# Designing an antibody Fv against an SMI1-KNR4 cell-wall protein

The target is the SMI1-KNR4 cell-wall protein from Burkholderiales: MYDDLLPLKTPEKLLGNLKPVDAADLRRKHADLPDDYVSFLSRIGAGTIGRSQYSLYTGLVEPGFVYGDVPPQLAGVLLFGDDFQGFNAGFRTKTWEVVEIDPLDRRVHVAAPSFEAFIRNTIKNLL

The starting Fv, numbered sequentially along each chain, is: VH: DVQLVESGGGLVQPGGSRKLSCAASGFSISPFGMHWVRQAPEMGLEWVAYISYDGSEKYYGDTVKGRFTISRDNPKNTLFLQMTSLRSEDTAMYYCARGISPFDWGNLPMAYWGQGTSVTVSS VL: NIMLTQSPSSLAVSAGERVTMSCKSTQSLYDSEYNNTALAWYQQKPGQSPKLLIYWASRRYSGVPDRFTGSGSGTDFTLTINSVQPEDLAVYYCHQMYLGWTFGGGTKLEIK

Computed backbone of the complex, before any changes:
């Protein structure tokens, strides 16, 4: 999975600053993680994408770790990244669909049906 | 409501000490790099100190190195600046500020700023 | 140490005019390790704390009006306000984050 993205991992390319994460460490923290998310972090990596255009965390982060008090609409959400503008992206863990959180009012909207769909679209838009 | 509130300023004699606090609300400081920046009256901005999200890295401006210590208490959601051997040149408004994104990815600007607390070093 | 020189130190314009201000660094601010340019612009209105406008030379922060544009690379940087509004009265600071965090001396913008 993601072998077609490996040419973008060369230095100065879009994914060149990403560093692989151990898949076993990820699943130790969250046993039921989507395979497409684990595969991306383990084969491609975490870190900054492009000219620091997107931040992909080394694992999932609880919303309370970022926001402090967590409003009800973020219940069951785990965060995997942000755009350096305050727009976090994460999973709604009941469905593992990707959601994005507006920093002004904490509104949640579905951004993609899966991590692979989200990350491929993000990469496409940055090329 | 995201806020950073500085406190602990005031009048202090030269050679004295002062500990500033910065209390965060509406977000957790735990994942963020945190800064102190100061502004002397009628002057520009001067960066003072940085502490990484996990506290493992601390950096200081040349004018305060060896006299000031930055620290954080993540459970209490509070940043500190311990100032010693204060000089008249340390008279300023002191701001705390938060990095724009979690973790330390390098070259992150400061996005959220407090309202500041005033320190006056005078006999 | 990296020094930042801003010019002009002050200027006054009428609302609706285009404003350009300069920031020059004593060395390149491009960081090949992170593939970004470590330069930001801050706005400080009278009696207020600074606010982030632009970072990494040209990226506009969330909520900043699109009349604010950052440009430049290497050592030469520009902040442009395309159509100045009365609320843009402020001092504007450039800031480098590459080697030791430093600020420029500021450019004061006044509205006639």
């Amino acid at each position: 999975m993601y072998d077609d993205l490996l040419p973008l991992k060369t230095p100065e390319k879009l994914l060149g600053n990403l560093k692989p994460v151990d898949a076993a460490d990820l699943r130790r923290k969250h046993a039921d993680l989507p395979d497409d998310y684990v595969s991306f972090l383990s084969r491609i990596g975490a870190g900054t994408i492009g000219r620091s255009q997107y931040s992909l965390y080394t694992g999932l982060v609880e919303p309370g770790f970022v926001y402090g008090d967590v409003p009800p609409q973020l219940a069951g959400v785990l965060l995997f990244g942000d755009d350096f503008q305050g727009f976090n992206a994460g999973f709604r863990t009941k469905t593992w669909e990707v959601v994005e959180i507006d920093p002004l009012d904490r509104r949640v909207h579905v951004a993609a049906p899966s991590f692979e769909a989200f990350i491929r679209n993000t990469i496409k838009n940055l090329l | 409501d995201v806020q950073l509130v500085e406190s602990g300023g005031g009048l202090v004699q030269p050679g004295g000490s002062r500990k500033l606090s910065c209390a965060a609300s509406g977000f957790s400081i735990s994942p963020f790099g945190m800064h102190w920046v100061r502004q002397a009256p009628e002057m520009g901005l001067e960066w003072v100190a940085y502490i990484s999200y996990d506290g493992s890295e601390k950096y200081y401006g040349d004018t305060v190195k060896g006299r000031f210590t930055i620290s954080r208490d993540n459970p209490k959601n509070t940043l500190f600046l311990q100032m010693t051997s204060l000089r008249s040149e340390d008279t300023a408004m002191y701001y705390c500020a938060r990095g724009i994104s979690p973790f330390d990815w390098g070259n992150l600007p400061m996005a959220y700023w407090g309202q500041g607390t005033s320190v006056t070093v005078s006999s | 140490n990296i020094m930042l020189t801003q010019s002009p130190s002050s200027l006054a314009v009428s609302a609706g005019e285009r404003v350009t201000m300069s920031c020059k660094s004593t060395q390149s601010l491009y960081d090949s390790e992170y593939n970004n340019t470590a330069l930001a612009w801050y706005q400080q209105k009278p009696g207020q704390s600074p606010k982030l406008l632009i970072y990494w030379a040209s990226r506009r922060y969330s909520g900043v009006p699109d009349r604010f544009t950052g440009s430049g690379s290497g050592t030469d940087f520009t902040l442009t306000i395309n159509s100045v509004q009365p609320e843009d009265l402020a001092v504007y600071y450039c800031h480098q984050m590459y080697l030791g965090w430093t600020f420029g001396g500021g450019t004061k913008l006044e509205i006639k």

Every structure and binding outcome here comes from computation, not experiment.

1. What happens if we change light-chain serine 62 to leucine, in CDR-L2? The swap is predicted to strengthen binding. Serine rests against target Gln85 and hydrogen-bonds to it through the backbone. Leucine keeps that bond while its side chain reaches target Phe87 and Leu104, so the gain probably comes from covering a hydrophobic patch. We carry Leu62 forward.

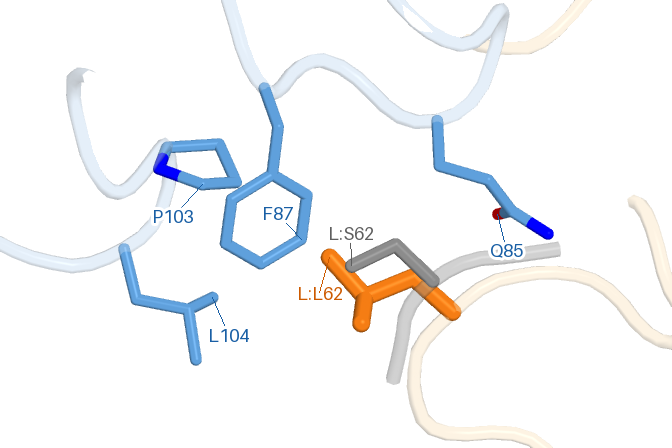
Light-chain serine 62 (gray) to leucine (orange), with target Gln85, Phe87, Pro103 and Leu104 in blue. Only one of the repeated predictions is pictured each time, with dashes for its possible hydrogen bonds; the text counts only contacts that most of the models share.

2. Does a negative charge in CDR-L1 help, with light-chain threonine 37 to aspartate? Predicted binding is about level with the best design so far. Threonine has no consistent partner here, whereas aspartate forms a salt bridge with target Arg51. The cost of stripping water from the charges may cancel their attraction. Threonine stays.

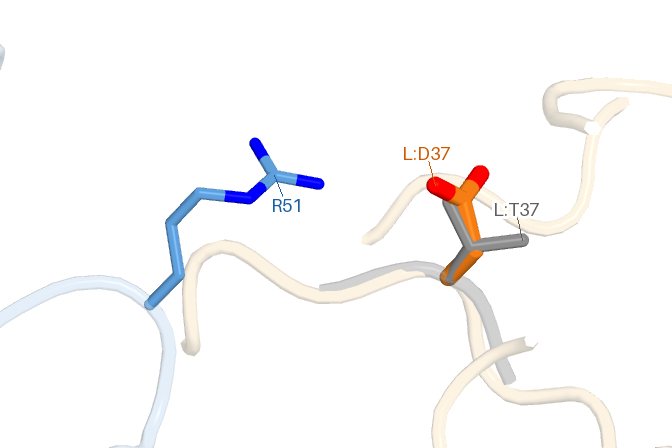
Light-chain threonine 37 to aspartate, beside target Arg51.

3. How about heavy-chain proline 102 to leucine, in CDR-H3? This mutant is expected to be a stronger binder. Proline lies against target Tyr57, and leucine holds that contact while extending to target Val66. The added nonpolar contact seems to outweigh losses elsewhere, as heavy-chain Trp105 leaves target Phe84 and light-chain Leu62 leaves target Leu104. Leu102 joins the design.

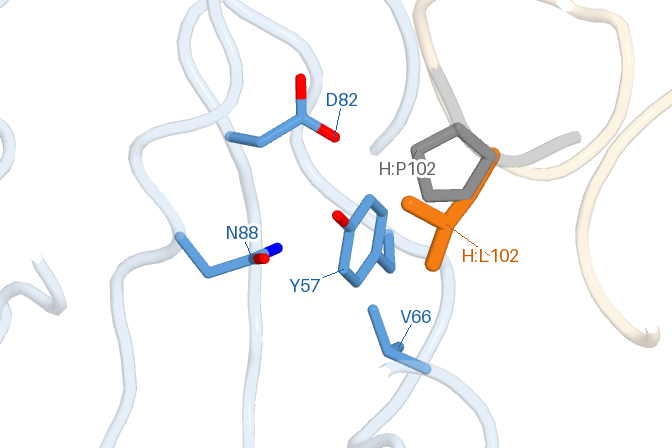
Heavy-chain proline 102 to leucine, among target Tyr57, Val66, Asp82 and Asn88.

4. What does a longer acid do, if we take light-chain threonine 37 to glutamate? It leaves predicted binding essentially unchanged. Threonine now grazes target Arg51, and glutamate does no more. With neither acid helping, a negative charge at this position appears to offer little, and we keep threonine.

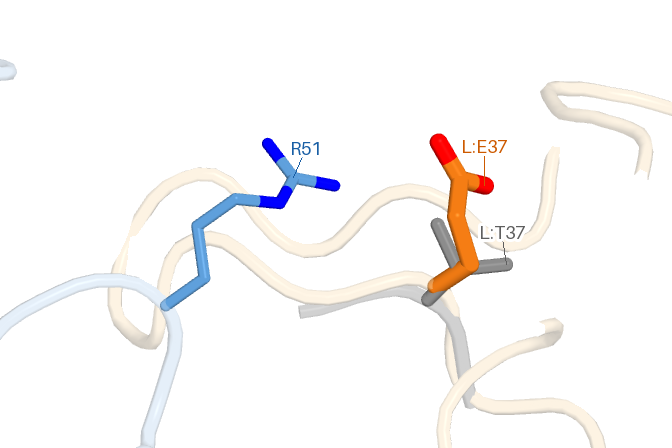
Light-chain threonine 37 to glutamate, near target Arg51.

5. Can CDR-H1 use an aromatic ring, through heavy-chain serine 28 to phenylalanine? The swap is predicted to weaken binding sharply. The serine backbone hydrogen-bonds to the backbone of target Val66. Phenylalanine trades this for contact with target Gly64 and Phe65, while heavy-chain Gly26 loses its bond to target Arg106 and heavy-chain Phe103 comes off target Phe65. The ring probably displaces the loop, which is how a side chain can break a backbone bond. Serine remains.

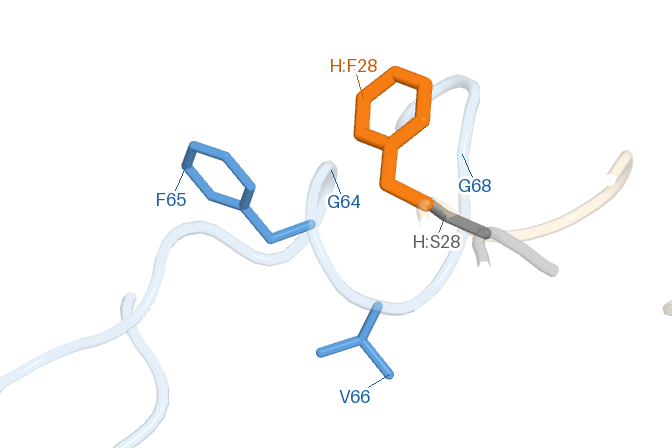
Heavy-chain serine 28 to phenylalanine, with target Gly64, Phe65, Val66 and Gly68.

6. What should we expect from a framework swap, light-chain tyrosine 55 to glutamine? The mutant is expected to be a far stronger binder, and it becomes the best design so far. Glutamine preserves tyrosine's hydrogen bonds to target Gln85 and the target Phe84 backbone, but no longer lies against Gln85. Meanwhile the CDR-L1 contacts shift: light-chain Tyr34 moves its backbone bond from target Ser52 to Asn17, light-chain Asn35 leaves target Arg51 to bond with the Glu12 backbone, and light-chain Asn36 settles against that arginine. Light-chain Arg59 also releases the target Ser52 backbone. The local contacts do not explain the gain, though a slimmer side chain may let the light chain seat better.

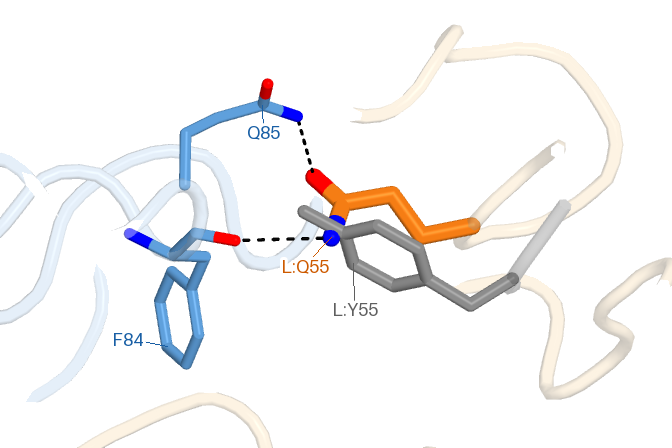
Light-chain tyrosine 55 to glutamine, next to target Phe84 and Gln85.

7. Would a nonpolar residue suit CDR-L1, with light-chain asparagine 36 to valine? Binding is predicted to weaken. Both residues sit against target Arg51 and Ser52, but valine's side chain cannot reproduce asparagine's hydrogen bond to Ser52. Light-chain Asn35 also loses its bond to the target Glu12 backbone. This polar stretch seems to need a polar partner, so asparagine stays.

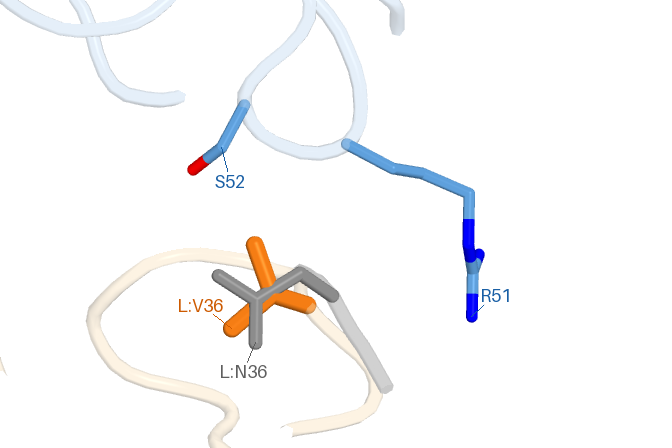
Light-chain asparagine 36 to valine, beside target Arg51 and Ser52.

8. What if we change heavy-chain serine 30 to phenylalanine, in CDR-H1? We get what is expected to be a much weaker binder. Serine already touches target Phe65, and the ring finds no new partner. Heavy-chain Pro31 loses target Val66, and light-chain Arg59 loses its bond to the target Gln53 backbone. Pairing aromatic rings is often favorable, but here the bulk probably disturbs the surrounding fit. We keep serine.

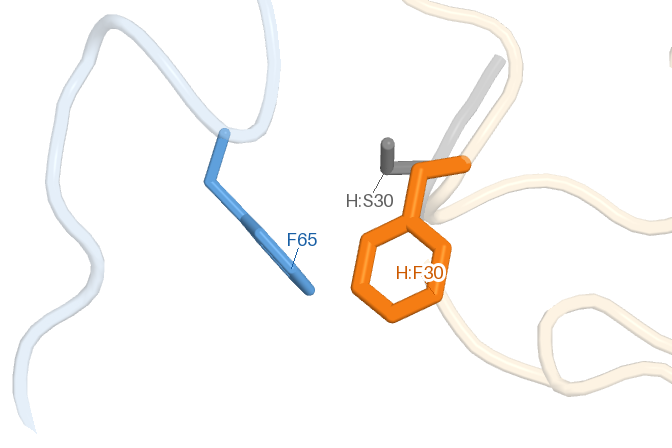
Heavy-chain serine 30 to phenylalanine, with target Phe65.

9. How does CDR-H3 respond to heavy-chain serine 101 to glutamate? This swap is predicted to weaken binding greatly. Serine hydrogen-bonds to target Asp82 and nestles against target Phe84. Glutamate still meets Phe84 and bonds to target Ser55, but it brings a negative charge close to Asp82. Heavy-chain Ile100 also loses target Phe84, and heavy-chain Trp105 loses target Gly47 and Thr48. Repulsion and extra length are both plausible causes, and the swap is dropped.

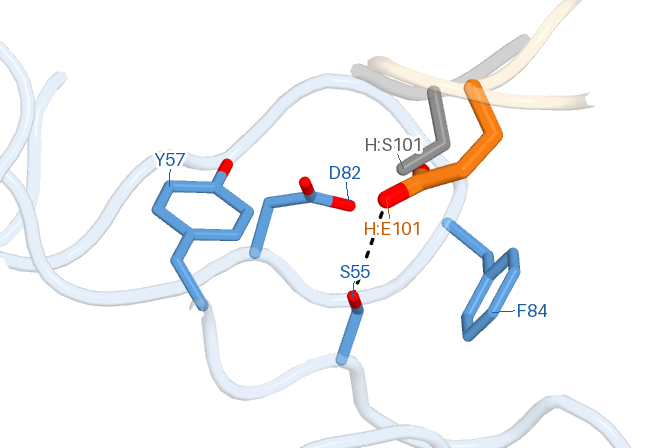
Heavy-chain serine 101 to glutamate, among target Ser55, Tyr57, Asp82 and Phe84.

10. What comes of trading another ring for an amide, light-chain tryptophan 56 to glutamine in CDR-L2? The mutant is expected to be a weaker binder. Like tryptophan, glutamine touches target Ser52 and bonds to its backbone. The differences lie in CDR-H3: despite some new contacts there, heavy-chain Ser101 and Trp105 lose their respective bonds to target Asp82 and Ser55, and heavy-chain Leu102 loses target Val66. The large ring may help position that loop, and we retain it.

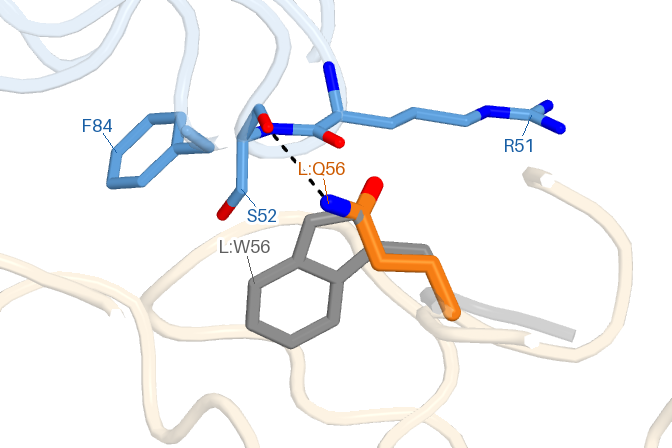
Light-chain tryptophan 56 to glutamine, with target Arg51, Ser52 and Phe84.

11. And if we trim light-chain tyrosine 61 to serine, also in CDR-L2? Predicted binding hardly moves. Tyrosine leans on target Gln85, whereas serine only brushes it, and light-chain Gln55 loses its hydrogen bond to the same residue. These particular contacts apparently contribute little. With nothing gained, tyrosine stays.

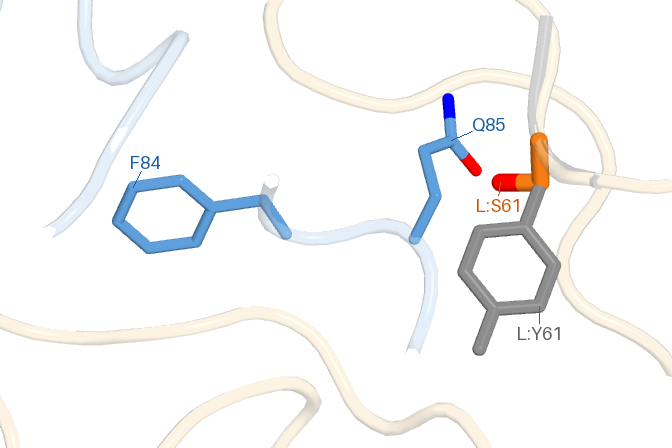
Light-chain tyrosine 61 to serine, near target Phe84 and Gln85.

12. How does an uncharged, greasy residue fare, with heavy-chain serine 101 to leucine? It is predicted to weaken binding severely. The mutant cannot be placed reliably on the target, so we have no new contacts to read. Leucine's side chain cannot make serine's hydrogen bond to target Asp82 and may crowd the site, although that is an inference from chemistry alone. Serine is kept.

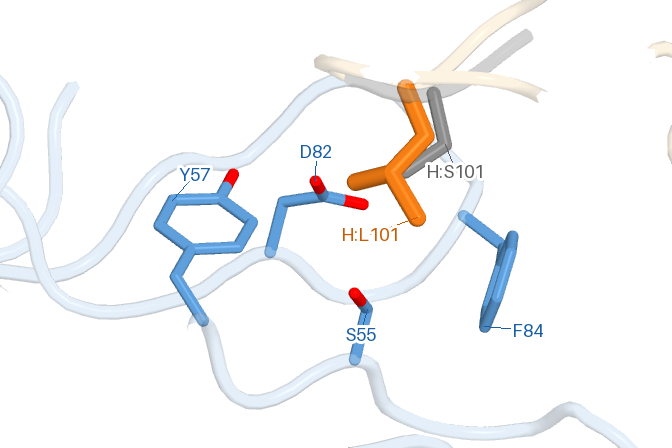
Heavy-chain serine 101 to leucine, laid onto the earlier design's pose, with target Ser55, Tyr57, Asp82 and Phe84.

13. What does more surface do in CDR-H3, with heavy-chain leucine 102 to tryptophan? This mutant is expected to be a far weaker binder than the best design so far. Tryptophan keeps leucine's contacts with target Tyr57 and Val66, adds target Val61 and Phe65, and hydrogen-bonds to Tyr57. Yet heavy-chain Ser30 loses target Phe65, and heavy-chain Pro31 and Phe32 lose target Val66. The ring seems to win its contacts by pushing CDR-H1 aside, so leucine remains.

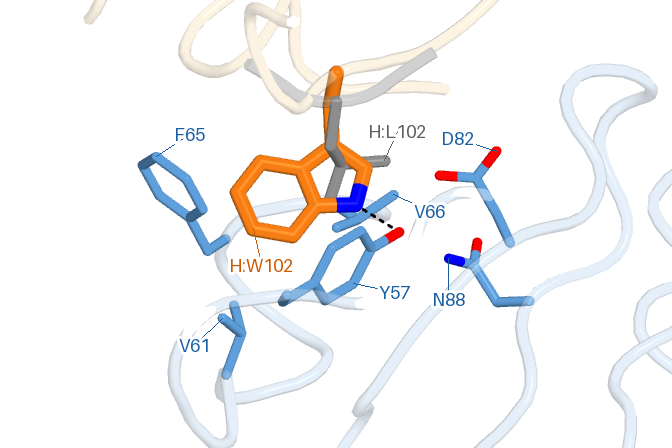
Heavy-chain leucine 102 to tryptophan, with target residues including Tyr57, Val61, Phe65 and Val66.

14. What about light-chain tyrosine 34 to leucine, in CDR-L1? The prediction is that binding weakens. Tyrosine's backbone bonds to target Asn17, while leucine's bonds to target Ser52, leaving Asn17 to light-chain Glu33. Heavy-chain Trp105 also loses its hold on target Gly47, Thr48 and Ser55. Tyrosine may therefore matter by shaping how the loops sit, and it stays.

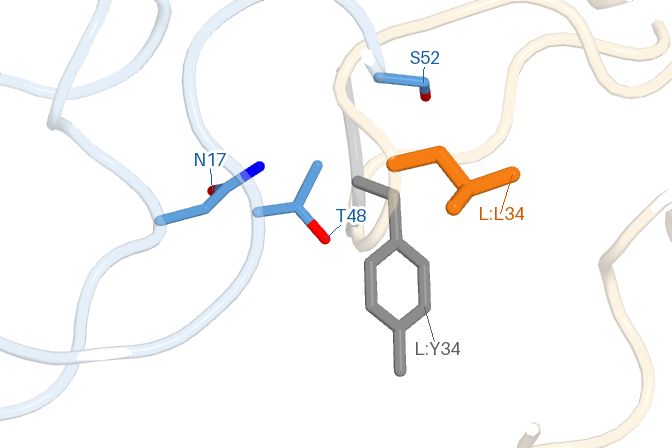
Light-chain tyrosine 34 to leucine, with target Asn17, Thr48 and Ser52.

15. Will a neutral, polar side chain serve, with heavy-chain serine 101 to asparagine? The swap is predicted to weaken binding by a wide margin. Asparagine still touches target Phe84 but makes no hydrogen bond to target Asp82, despite having a donor. Heavy-chain Leu102 loses target Val66, and heavy-chain Trp105 exchanges its bond to target Ser55 for contact with target Leu56 and Tyr57. Together with glutamate and leucine, this suggests that the site needs both serine's small size and its well-placed hydroxyl. Serine stays.

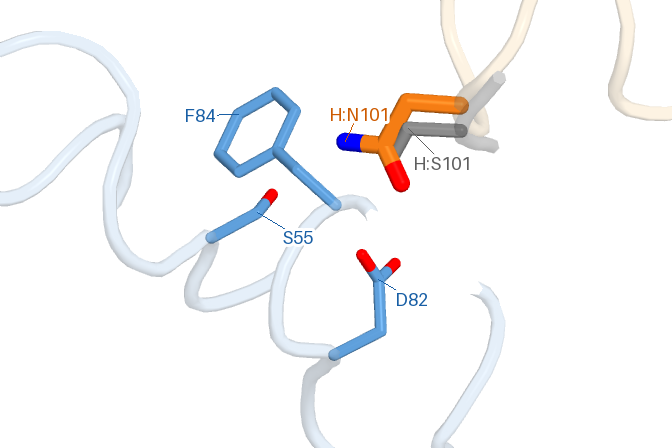
Heavy-chain serine 101 to asparagine, beside target Ser55, Asp82 and Phe84.

The best design overall is mutant 6, which combines light-chain serine 62 to leucine, heavy-chain proline 102 to leucine and light-chain tyrosine 55 to glutamine. It is expected to be a far stronger binder than the starting Fv, and its interface is modelled with confidence.

Its sequence is: VH: DVQLVESGGGLVQPGGSRKLSCAASGFSISPFGMHWVRQAPEMGLEWVAYISYDGSEKYYGDTVKGRFTISRDNPKNTLFLQMTSLRSEDTAMYYCARGISLFDWGNLPMAYWGQGTSVTVSS VL: NIMLTQSPSSLAVSAGERVTMSCKSTQSLYDSEYNNTALAWYQQKPGQSPKLLIQWASRRYLGVPDRFTGSGSGTDFTLTINSVQPEDLAVYYCHQMYLGWTFGGGTKLEIK

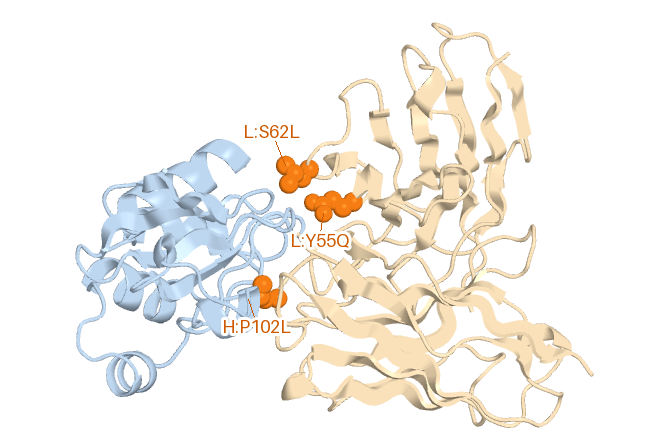
The final complex, with the target in pale blue, the binder in pale orange and the changed side chains as orange spheres.

So what does this target want from a binder? On the heavy chain, the predictions favor hydrophobic cover for target Tyr57, Val61, Phe65 and Val66, supplied by Pro31, Phe32, Phe103 and a medium-sized leucine at 102. They also favor serine at heavy-chain 101, bonded to target Asp82, and small residues at heavy-chain 28 and 30. On the light chain, they favor leucine at 62 against target Phe87 and Leu104, glutamine at 55 beside target Phe84 and Gln85, and asparagine at 36 bonded to target Ser52, with the aromatic residues at 34 and 56 left in place.

The predictions argue against bulky rings at heavy-chain 28, 30 and 102, and against larger side chains at heavy-chain 101, whether acidic, nonpolar or polar. An acid at light-chain 37 brings no clear benefit, and light-chain 61 tolerates serine. A new contact is best judged alongside what the neighboring loops give up to accommodate it.